The target was a metallo-endopeptidase of the ImmA/IrrE family from the Bacillus subtilis group, and the binder was a 79-residue minibinder.

Target sequence: MYEICEQLNIIITKNNLGQAEGLLQHLKEEKRYIIHTNENLTHQTFIVAHELGHYFLHKNLNTFKMANCSVVLKDKLEHQANIFASELLLPDKLLKEHLFEIQNLTINQLASFFNLPTHVIQHKHSQLKI

Starting binder sequence: HLSEAEKKEIYSLLAQSLAALIRNGQDDIPFELSKDSPAIIAARKNYMERLKKLVRGGASDEAIMKAFEDFHNIFMALQ

Structure prediction before any mutation:
């Protein structure tokens, strides 16, 4: 994960973000981006991957435009970022490589095994019908 | 610094994540909301249209990764 951010010249930092899980910030003058993660949350890698989804799909949507988006559009953008992050962190190849170890695990056990949110496991589980 | 092999692995992972958006019916990306330069907006649009054709046509993983490599080089040059 952090190697991807290094290749893209993206800074990762942890802060107390209150209720927000993560944030993508554009430093226009320096022509670089910062991904902020909420230090109080456990799934830091998923938060970074989610913001990378925004970087590739929704880059430069400023806070003003996001605040004025319809709820439907905002939910669509977040869903796209979640799909991106889920496929980046749990590709089918990785699941197939561990199939013997994971084939009898519950959703919660799989989430612990990969250190990912349960909704990522549920998404992949429905696609692979494991 | 990343090796060329590590860089290729990263590009493959990124390309497959973007391809999965199309497989999950997420092919309507509102690029018009972006404040990026017109050149970057056009590059993202062109890449997404190329990716749609490749995924729907059953293209190999190597072809999907090559399309991302081409886009990434254009994107970095325009930043």
């Amino acid at each position: 994960m952090y190697e991807i951010c290094e290749q893209l010249n993206i800074i990762i930092t942890k802060n107390n973000l209150g209720q927000a899980e993560g944030l993508l910030q554009h430093l226009k003058e320096e022509k670089r981006y910062i991904i902020h993660t909420n230090e109080n949350l456990t799934h830091q890698t998923f938060i970074v991957a989610h913001e990378l989804g925004h970087y590739f799909l929704h880059k430069n949507l400023n806070t003003f435009k996001m605040a004025n988006c319809s709820v439907v559009l905002k939910d669509k953008l977040e869903h796209q970022a979640n799909i991106f992050a889920s496929e980046l962190l749990l590709p089918d190849k990785l699941l197939k490589e561990h199939l013997f170890e994971i084939q009898n695990l519950t959703i919660n056990q799989l989430a612990s095994f990969f250190n990912l949110p349960t909704h990522v496991i549920q998404h992949k589980h429905s696609q692979l019908k494991i | 610094h990343l090796s060329e092999a590590e860089k290729k692995e990263i590009y493959s992972l990124l390309a497959q994540s973007l391809a999965a958006l199309i497989r999950n019916g997420q092919d309507d990306i509102p690029f018009e909301l972006s404040k990026d330069s017109p050149a970057i907006i056009a590059a993202r649009k062109n890449y997404m249209e190329r990716l749609k054709k490749l995924v729907r046509g059953g293209a190999s993983d190597e072809a999907i990764m090559k399309a991302f490599e081409d886009f990434h080089n254009i994107f970095m040059a325009l930043q």

The site was largely helical. The binder's first helix lay across a hydrophobic patch formed by target Ile4, Phe56, Leu57, Ile83, Phe84 and Leu88, while the following loop reached target Lys59, Asn60, Lys65 and Lys76. Every structure and binding outcome described here was computed, not measured. The starting design was the first baseline, and substitutions were carried forward only when a variant outperformed the baseline.

## Variant 1

K7S/L14W/S17F was a large predicted setback. Binder Lys7 had rested on target Gln7, Leu14 on target Ile4 and Phe56, and Ser17 on target Phe84 and Leu88. The variant could not be placed reliably. Two new aromatic rings may have crowded the helix face, but no substitution was isolated.

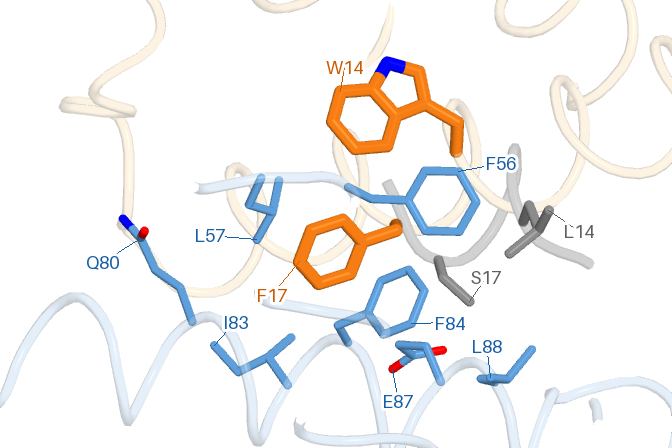
S17F and L14W near target Phe56, Phe84 and Leu88, with old side chains in gray, new ones in orange and target residues in blue. Here and below, any dashes link polar atoms that lie close in one sampled model; some don't hold up in repeat predictions, and the text doesn't count them.

## Variant 2

Following S17A, predicted binding was greatly reduced. Binder Ser17 had hydrogen-bonded to the backbone of target Leu88, and alanine lacks the hydroxyl for this. That bond may have helped position the helix, although the new model was too uncertain to confirm it.

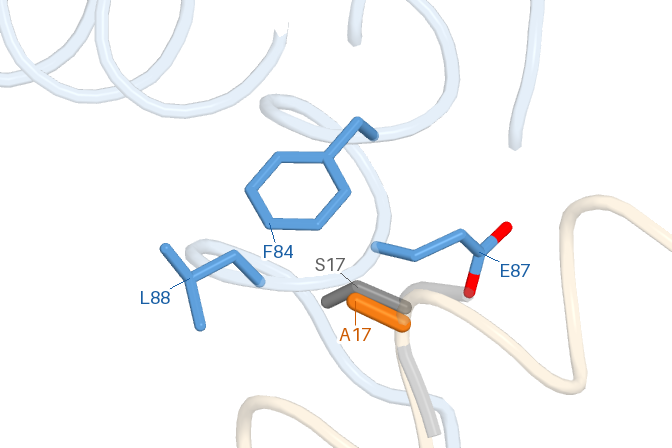
S17A beside target Phe84, Glu87 and Leu88.

## Variant 3

L18R/S34N/K35R was expected to weaken the complex severely. Binder Leu18 had contacted target Leu57 and Phe84, Ser34 had bonded to the backbone of target Lys59, and Lys35 had only grazed the target. No dependable arrangement emerged. Burying arginine in a hydrophobic patch is usually costly, but the loop substitutions could equally have been responsible.

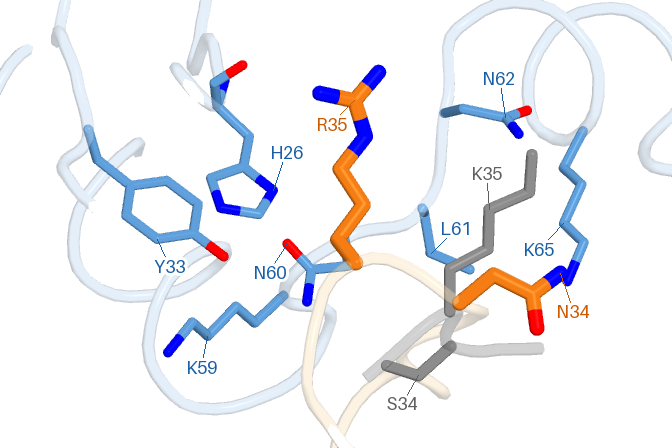
S34N and K35R, laid onto the baseline pose, near target Lys59, Asn60 and Lys65.

## Variant 4

L14R/Q26P/F75Y amounted to a major predicted setback and left the binder's position unresolved. It put a charge where binder Leu14 had met target Ile4 and Phe56, removed Gln26's hydrogen bond to target Gln80, and added a hydroxyl where Phe75 had touched target Tyr55 and Lys59. Their effects could not be separated.

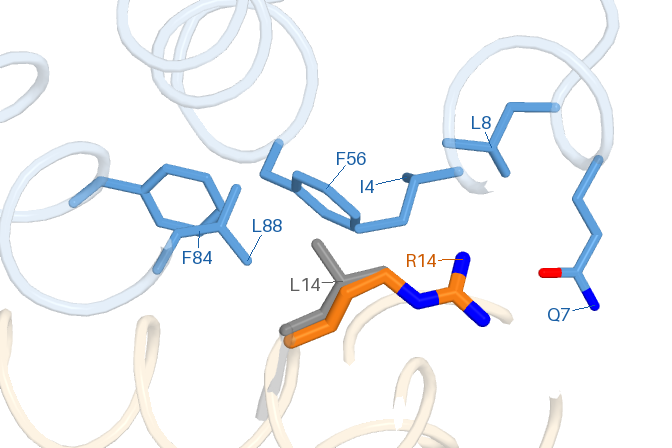
L14R among target Ile4, Leu8, Phe56 and Phe84.

## Variant 5

With K35R alone, modelled binding fell sharply and the complex became ill-defined. Binder Lys35 had merely brushed target Asn60 and Lys65, and arginine kept its charge, so the contacts did not explain the loss. The result also meant that variant 3 could not be taken as evidence against L18R specifically.

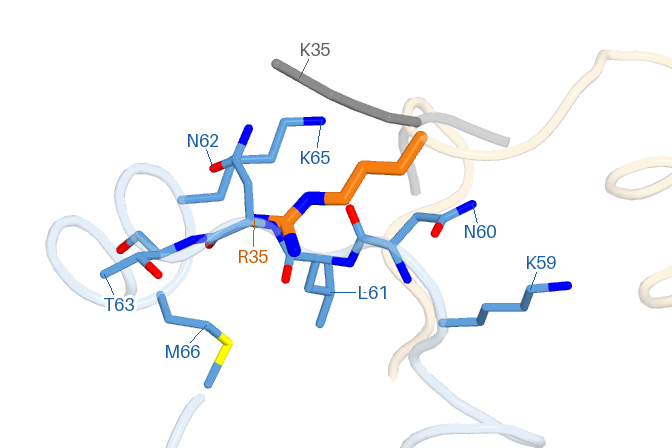
K35R, laid onto the baseline pose, near target Asn60, Leu61, Asn62 and Lys65.

## Variant 6

L21A was expected to weaken the complex greatly. Binder Leu21 had sat among target Leu57, Gln80 and Ile83, near the middle of the site. No trustworthy model was obtained, but alanine was probably too short to fill this largely nonpolar space.

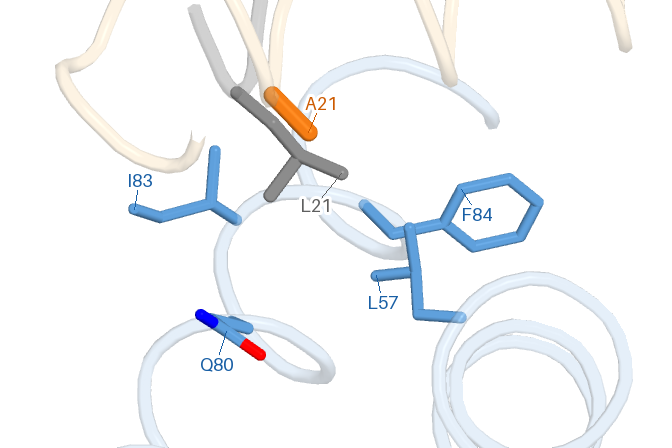
L21A facing target Leu57, Gln80, Ile83 and Phe84.

## Variant 7

N24T/D28W/D36N proved a large computed setback, with no settled binding position. Binder Asn24 had hydrogen-bonded to target Gln127, Asp28 had formed a salt bridge with target Lys76, and Asp36 had bonded to target Asn60 beside Lys59. Removing two negative charges near target lysines was one plausible cause.

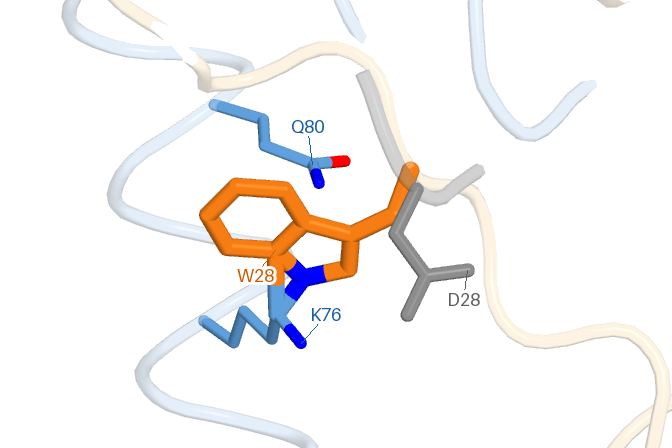
D28W next to target Lys76 and Gln80.

## Variant 8

After L14Y/L21I/R44W, predicted binding was much reduced. Binder Leu14 and Leu21 had both occupied the hydrophobic patch, and Arg44 had lain against target Lys59. The added rings or isoleucine's branching near the backbone may have spoiled the fit, but the structure was too doubtful to say.

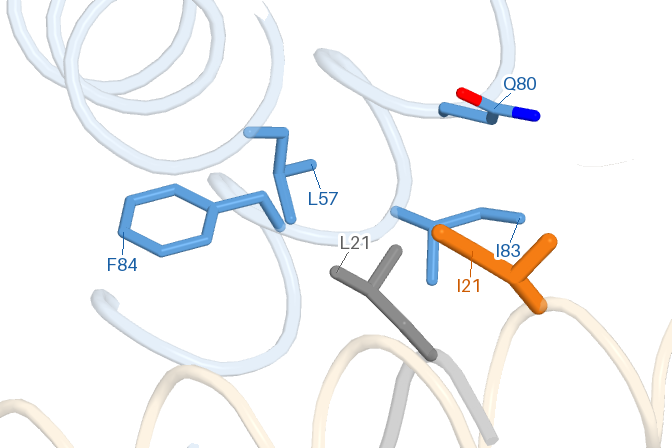
L21I amid target Leu57, Gln80, Ile83 and Phe84.

## Variant 9

L14M/S17L/Q79D was expected to weaken the complex substantially. Binder Met14 kept target Phe56 but exchanged Ile4 for Phe84. Binder Leu17 touched target Phe84, Glu87 and Leu88 without serine's hydrogen bond, and Asp79 lost the bond that glutamine had made to target Tyr55.

The binder also shifted, with its Ile10 leaving target Glu3 and Ile4 for Leu8. The new hydrophobic contacts apparently did not compensate for what was lost.

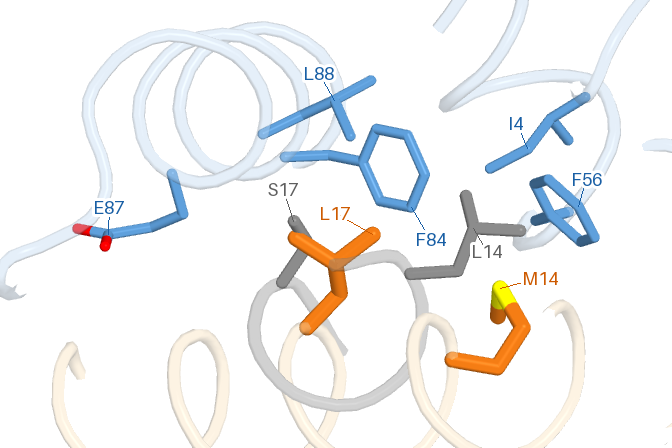
S17L and L14M against target Ile4, Phe56, Phe84, Glu87 and Leu88.

## Variant 10

D36N on its own was a severe predicted setback, and the binder could not be located with confidence. Binder Asp36 had bonded to target Asn60 and rested against target Lys59. Asparagine has nearly the same shape but no charge, which suggested that the carboxylate mattered. This substitution might have sufficed to explain variant 7.

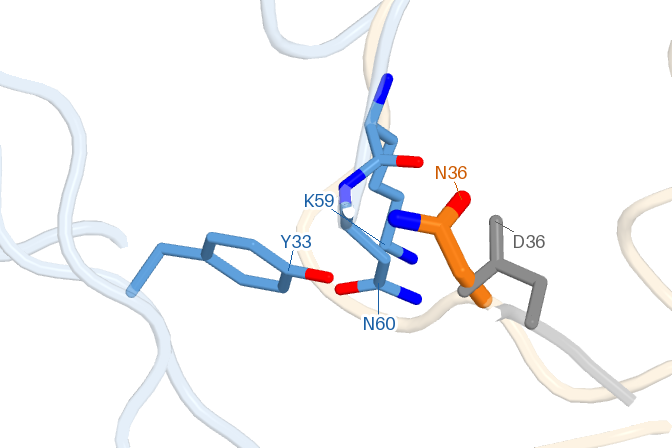
D36N, laid onto the baseline pose, near target Tyr33, Lys59 and Asn60.

## Variant 11

Following L2N/L14W/D28Y, computed binding was markedly reduced. Binder Asn2 only skimmed target Gln7, whereas leucine had engaged both Glu3 and Gln7. Binder Trp14 left target Ile4, bonded to the backbone of Phe56 and reached Lys59. Binder Tyr28 gave up the salt bridge to target Lys76 and bonded to the backbone of Leu57.

These new hydrogen bonds came with a displaced binder, suggesting that the larger side chains did not fit the original arrangement.

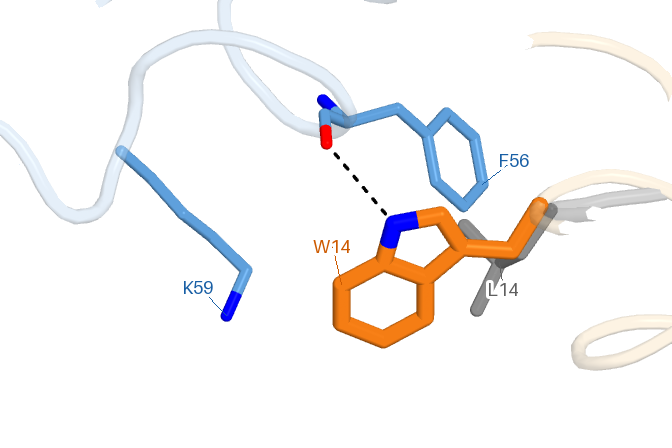
L14W near target Phe56 and Lys59, with the baseline binder laid onto the new pose.

## Variant 12

A20I/L21W/F75L was expected to leave the complex far weaker, and no clear arrangement was found. Binder Ala20 had lain against target Glu87, Leu21 against target Leu57, Gln80 and Ile83, and Phe75 against target Tyr55 and Lys59. Enlarging neighbouring helix residues may have overfilled the interface, though the smaller residue at binder position 75 could also have contributed.

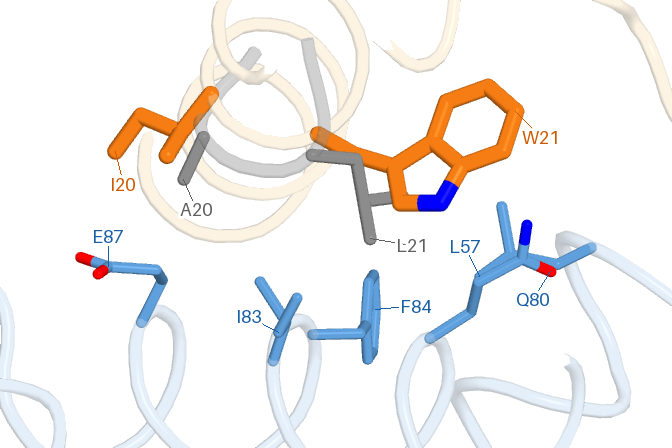
L21W and A20I by target Leu57, Gln80, Ile83, Phe84 and Glu87.

## Variant 13

A20R/L33R/F68I was a large setback in the predictions. Arginine at binder position 20 could in principle have paired with target Glu87, but no reliable structure supported this. The variant also altered the side chains through which binder Leu33 had met target Leu73 and binder Phe68 had met target Phe56, leaving the cause open.

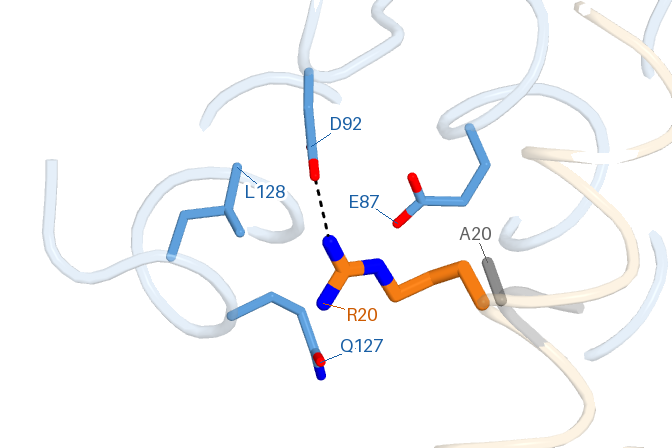
A20R near target Glu87, Asp92, Gln127 and Leu128.

## Variant 14

With I10V/A20I/R44Y, predicted binding dropped steeply and the binder's placement was uncertain. Binder Ile10 had covered target Glu3 and Ile4, Ala20 had touched target Glu87, and Arg44 had touched target Lys59. As in variants 12 and 13, a larger residue replaced Ala20. This hinted at limited room there without demonstrating it.

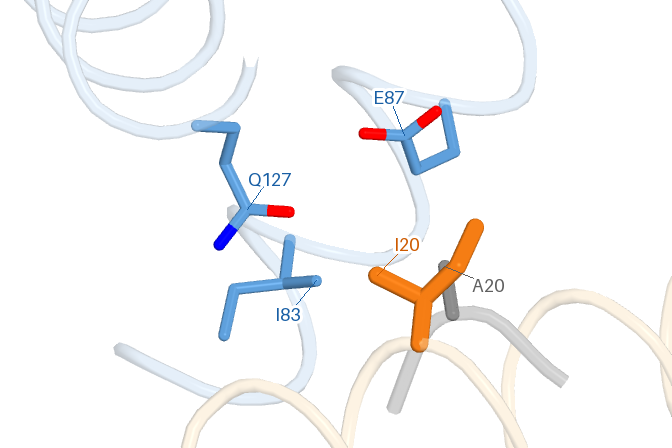
A20I beside target Ile83, Glu87 and Gln127.

## Variant 15

K7E was expected to weaken the complex drastically. Binder Lys7 had contacted only target Gln7, and the variant gave no credible structure. Glutamate may have been repelled by Glu3 and Glu6 on that target helix, but the lost contact alone did not account for so large an effect.

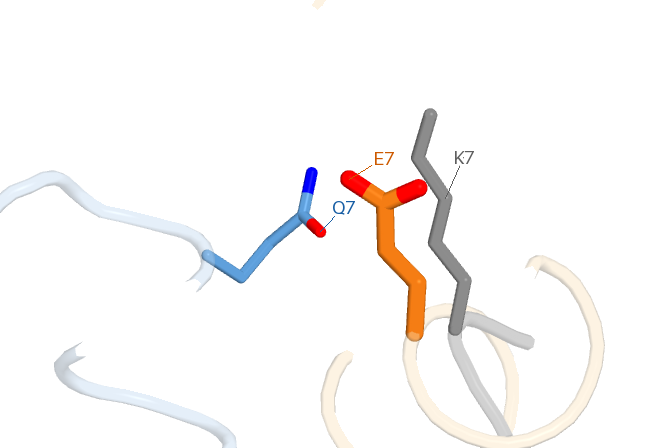
K7E, laid onto the baseline pose, next to target Gln7.

## Variant 16

S12A/S17A/L33N was a major computed setback, without a well-defined complex. Binder Ser12 had made no lasting target contact, while Leu33 had touched target Leu73 and bonded through its backbone to target Lys65. S17A had already caused a large predicted loss alone, so little was learned about its companions.

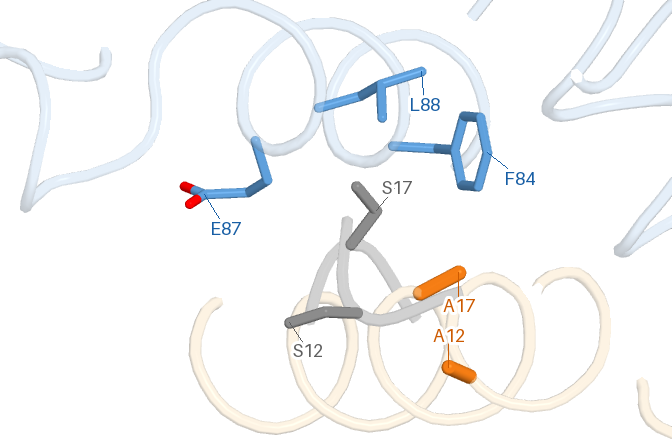
S17A and S12A, shown with target Phe84, Glu87 and Leu88.

## Variant 17

Following N24Q, predicted binding was greatly enhanced, and this variant became the baseline. Binder Asn24 had rested on target Ile83 and hydrogen-bonded to Gln127. Glutamine instead bonded to target Glu87 and His123 while lying against Gln127. Its extra methylene probably let the same amide group reach better partners.

Elsewhere, binder Ile10, Leu14 and Pro30 gained contacts with target Gln7, Leu8 and His58, respectively. Some contacts disappeared, including the bond between binder Gln26 and target Gln80.

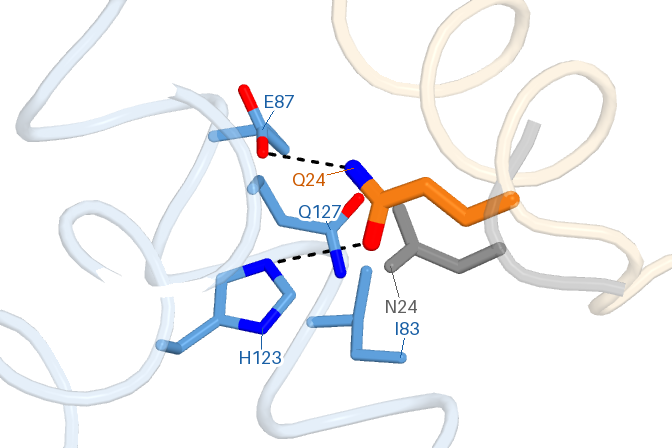
N24Q among target Ile83, Glu87, His123 and Gln127.

## Variant 18

I10V/L21F/R44H was expected to leave the complex about as strong as the new baseline, and was not carried forward. Binder Val10 kept target Ile4 and Gln7 but lost Glu3. Binder Phe21 kept target Leu57, Gln80 and Ile83 but lost Phe84. Binder His44 retained the bond that arginine now made to the backbone of target Phe56, but only touched Leu57 instead of bonding to it, and left Lys59.

Position 21 thus seemed to accept another sizeable hydrophobic residue. Binder Ser17 also lost its bond to target Leu88, so that bond was apparently dispensable in this setting.

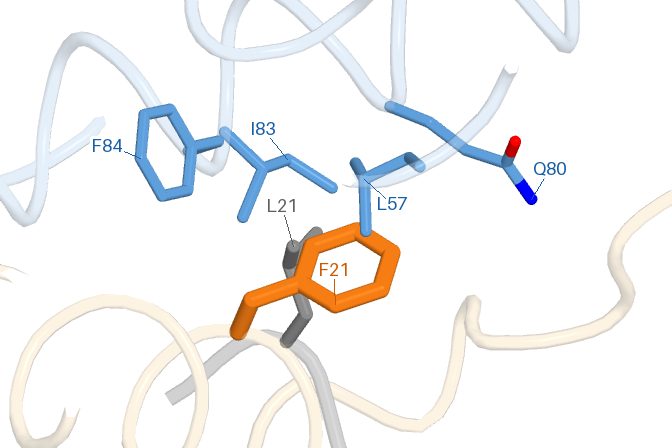
L21F against target Leu57, Gln80, Ile83 and Phe84.

## Variant 19

Q26L/A43L/I74E was a predicted improvement and became the baseline. Binder Gln26 had been left touching only target Ile83. Leucine kept that contact, added target His79 and bonded through its backbone to target Gln80. A nonpolar side chain plausibly suited a position whose amide no longer had a target partner.

Binder positions 43 and 74 made no steady target contact before or after, but could have acted through the fold, so Q26L could not take sole credit. Binder Phe71 gained contact with target Phe56, and Gln24 lost target His123 and Gln127 while keeping Glu87. Binder Glu6 also came near the like charge of target Glu3.

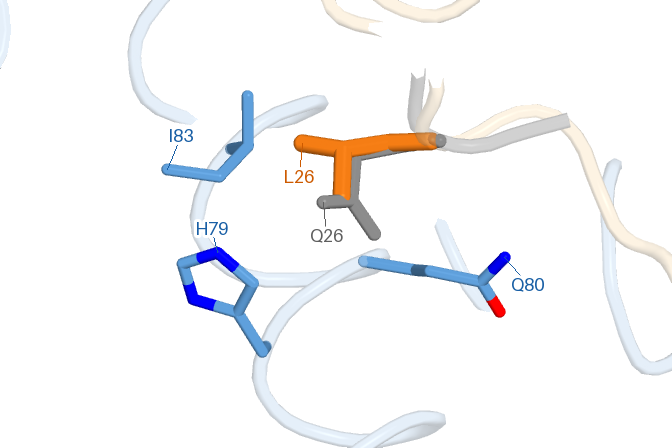
Q26L beside target His79, Gln80 and Ile83.

## The final design

The best design overall carried N24Q/Q26L/A43L/I74E. It was predicted to bind far better than the starting design, with a confidently modelled interface.

Final binder sequence: HLSEAEKKEIYSLLAQSLAALIRQGLDDIPFELSKDSPAIIALRKNYMERLKKLVRGGASDEAIMKAFEDFHNEFMALQ

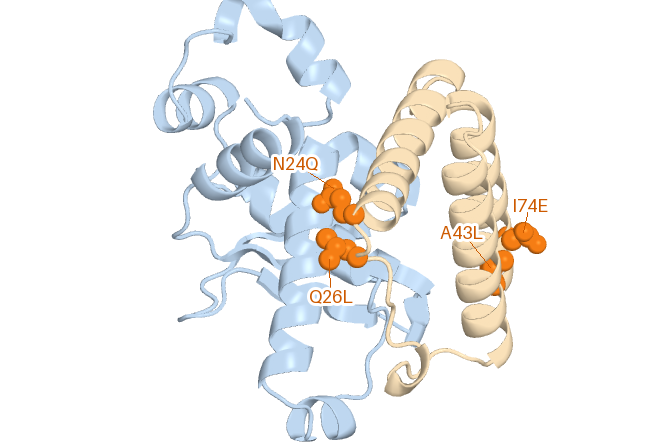
The whole final complex, with the target in pale blue, the binder in pale orange and side chains that differ from the start as orange spheres.

The predictions favored a binder whose first helix covered the target's hydrophobic patch with moderately sized side chains. Binder Ile10 and Leu14 covered the end around target Ile4, while Leu18 and Leu21 met target Phe84, with Leu21 also reaching Leu57 and Ile83. Position 21 appeared to need bulk, with phenylalanine tolerated in one combination. Serine at binder position 17, against the backbone of target Leu88, and alanine at 20 were the best-supported choices. Binder Phe68, Phe71 and Phe75 completed the surface against target Phe56 and Lys59.

At the edge of the patch, the predictions most clearly favored glutamine at binder position 24, bonding to target Glu87. Leucine at 26, against target His79 and Ile83, had support only in combination. In the loop, they favored keeping binder Asp36 by target Lys59 and Asn60 and, less directly, Asp28 paired with target Lys76.

The clearest substitutions to avoid were K7E, S17A, L21A, K35R and D36N, each sharply unfavorable in the predictions when made alone on the starting design. Large or charged residues at binder positions 14 and 20 also warranted caution, although they were tried only alongside other substitutions.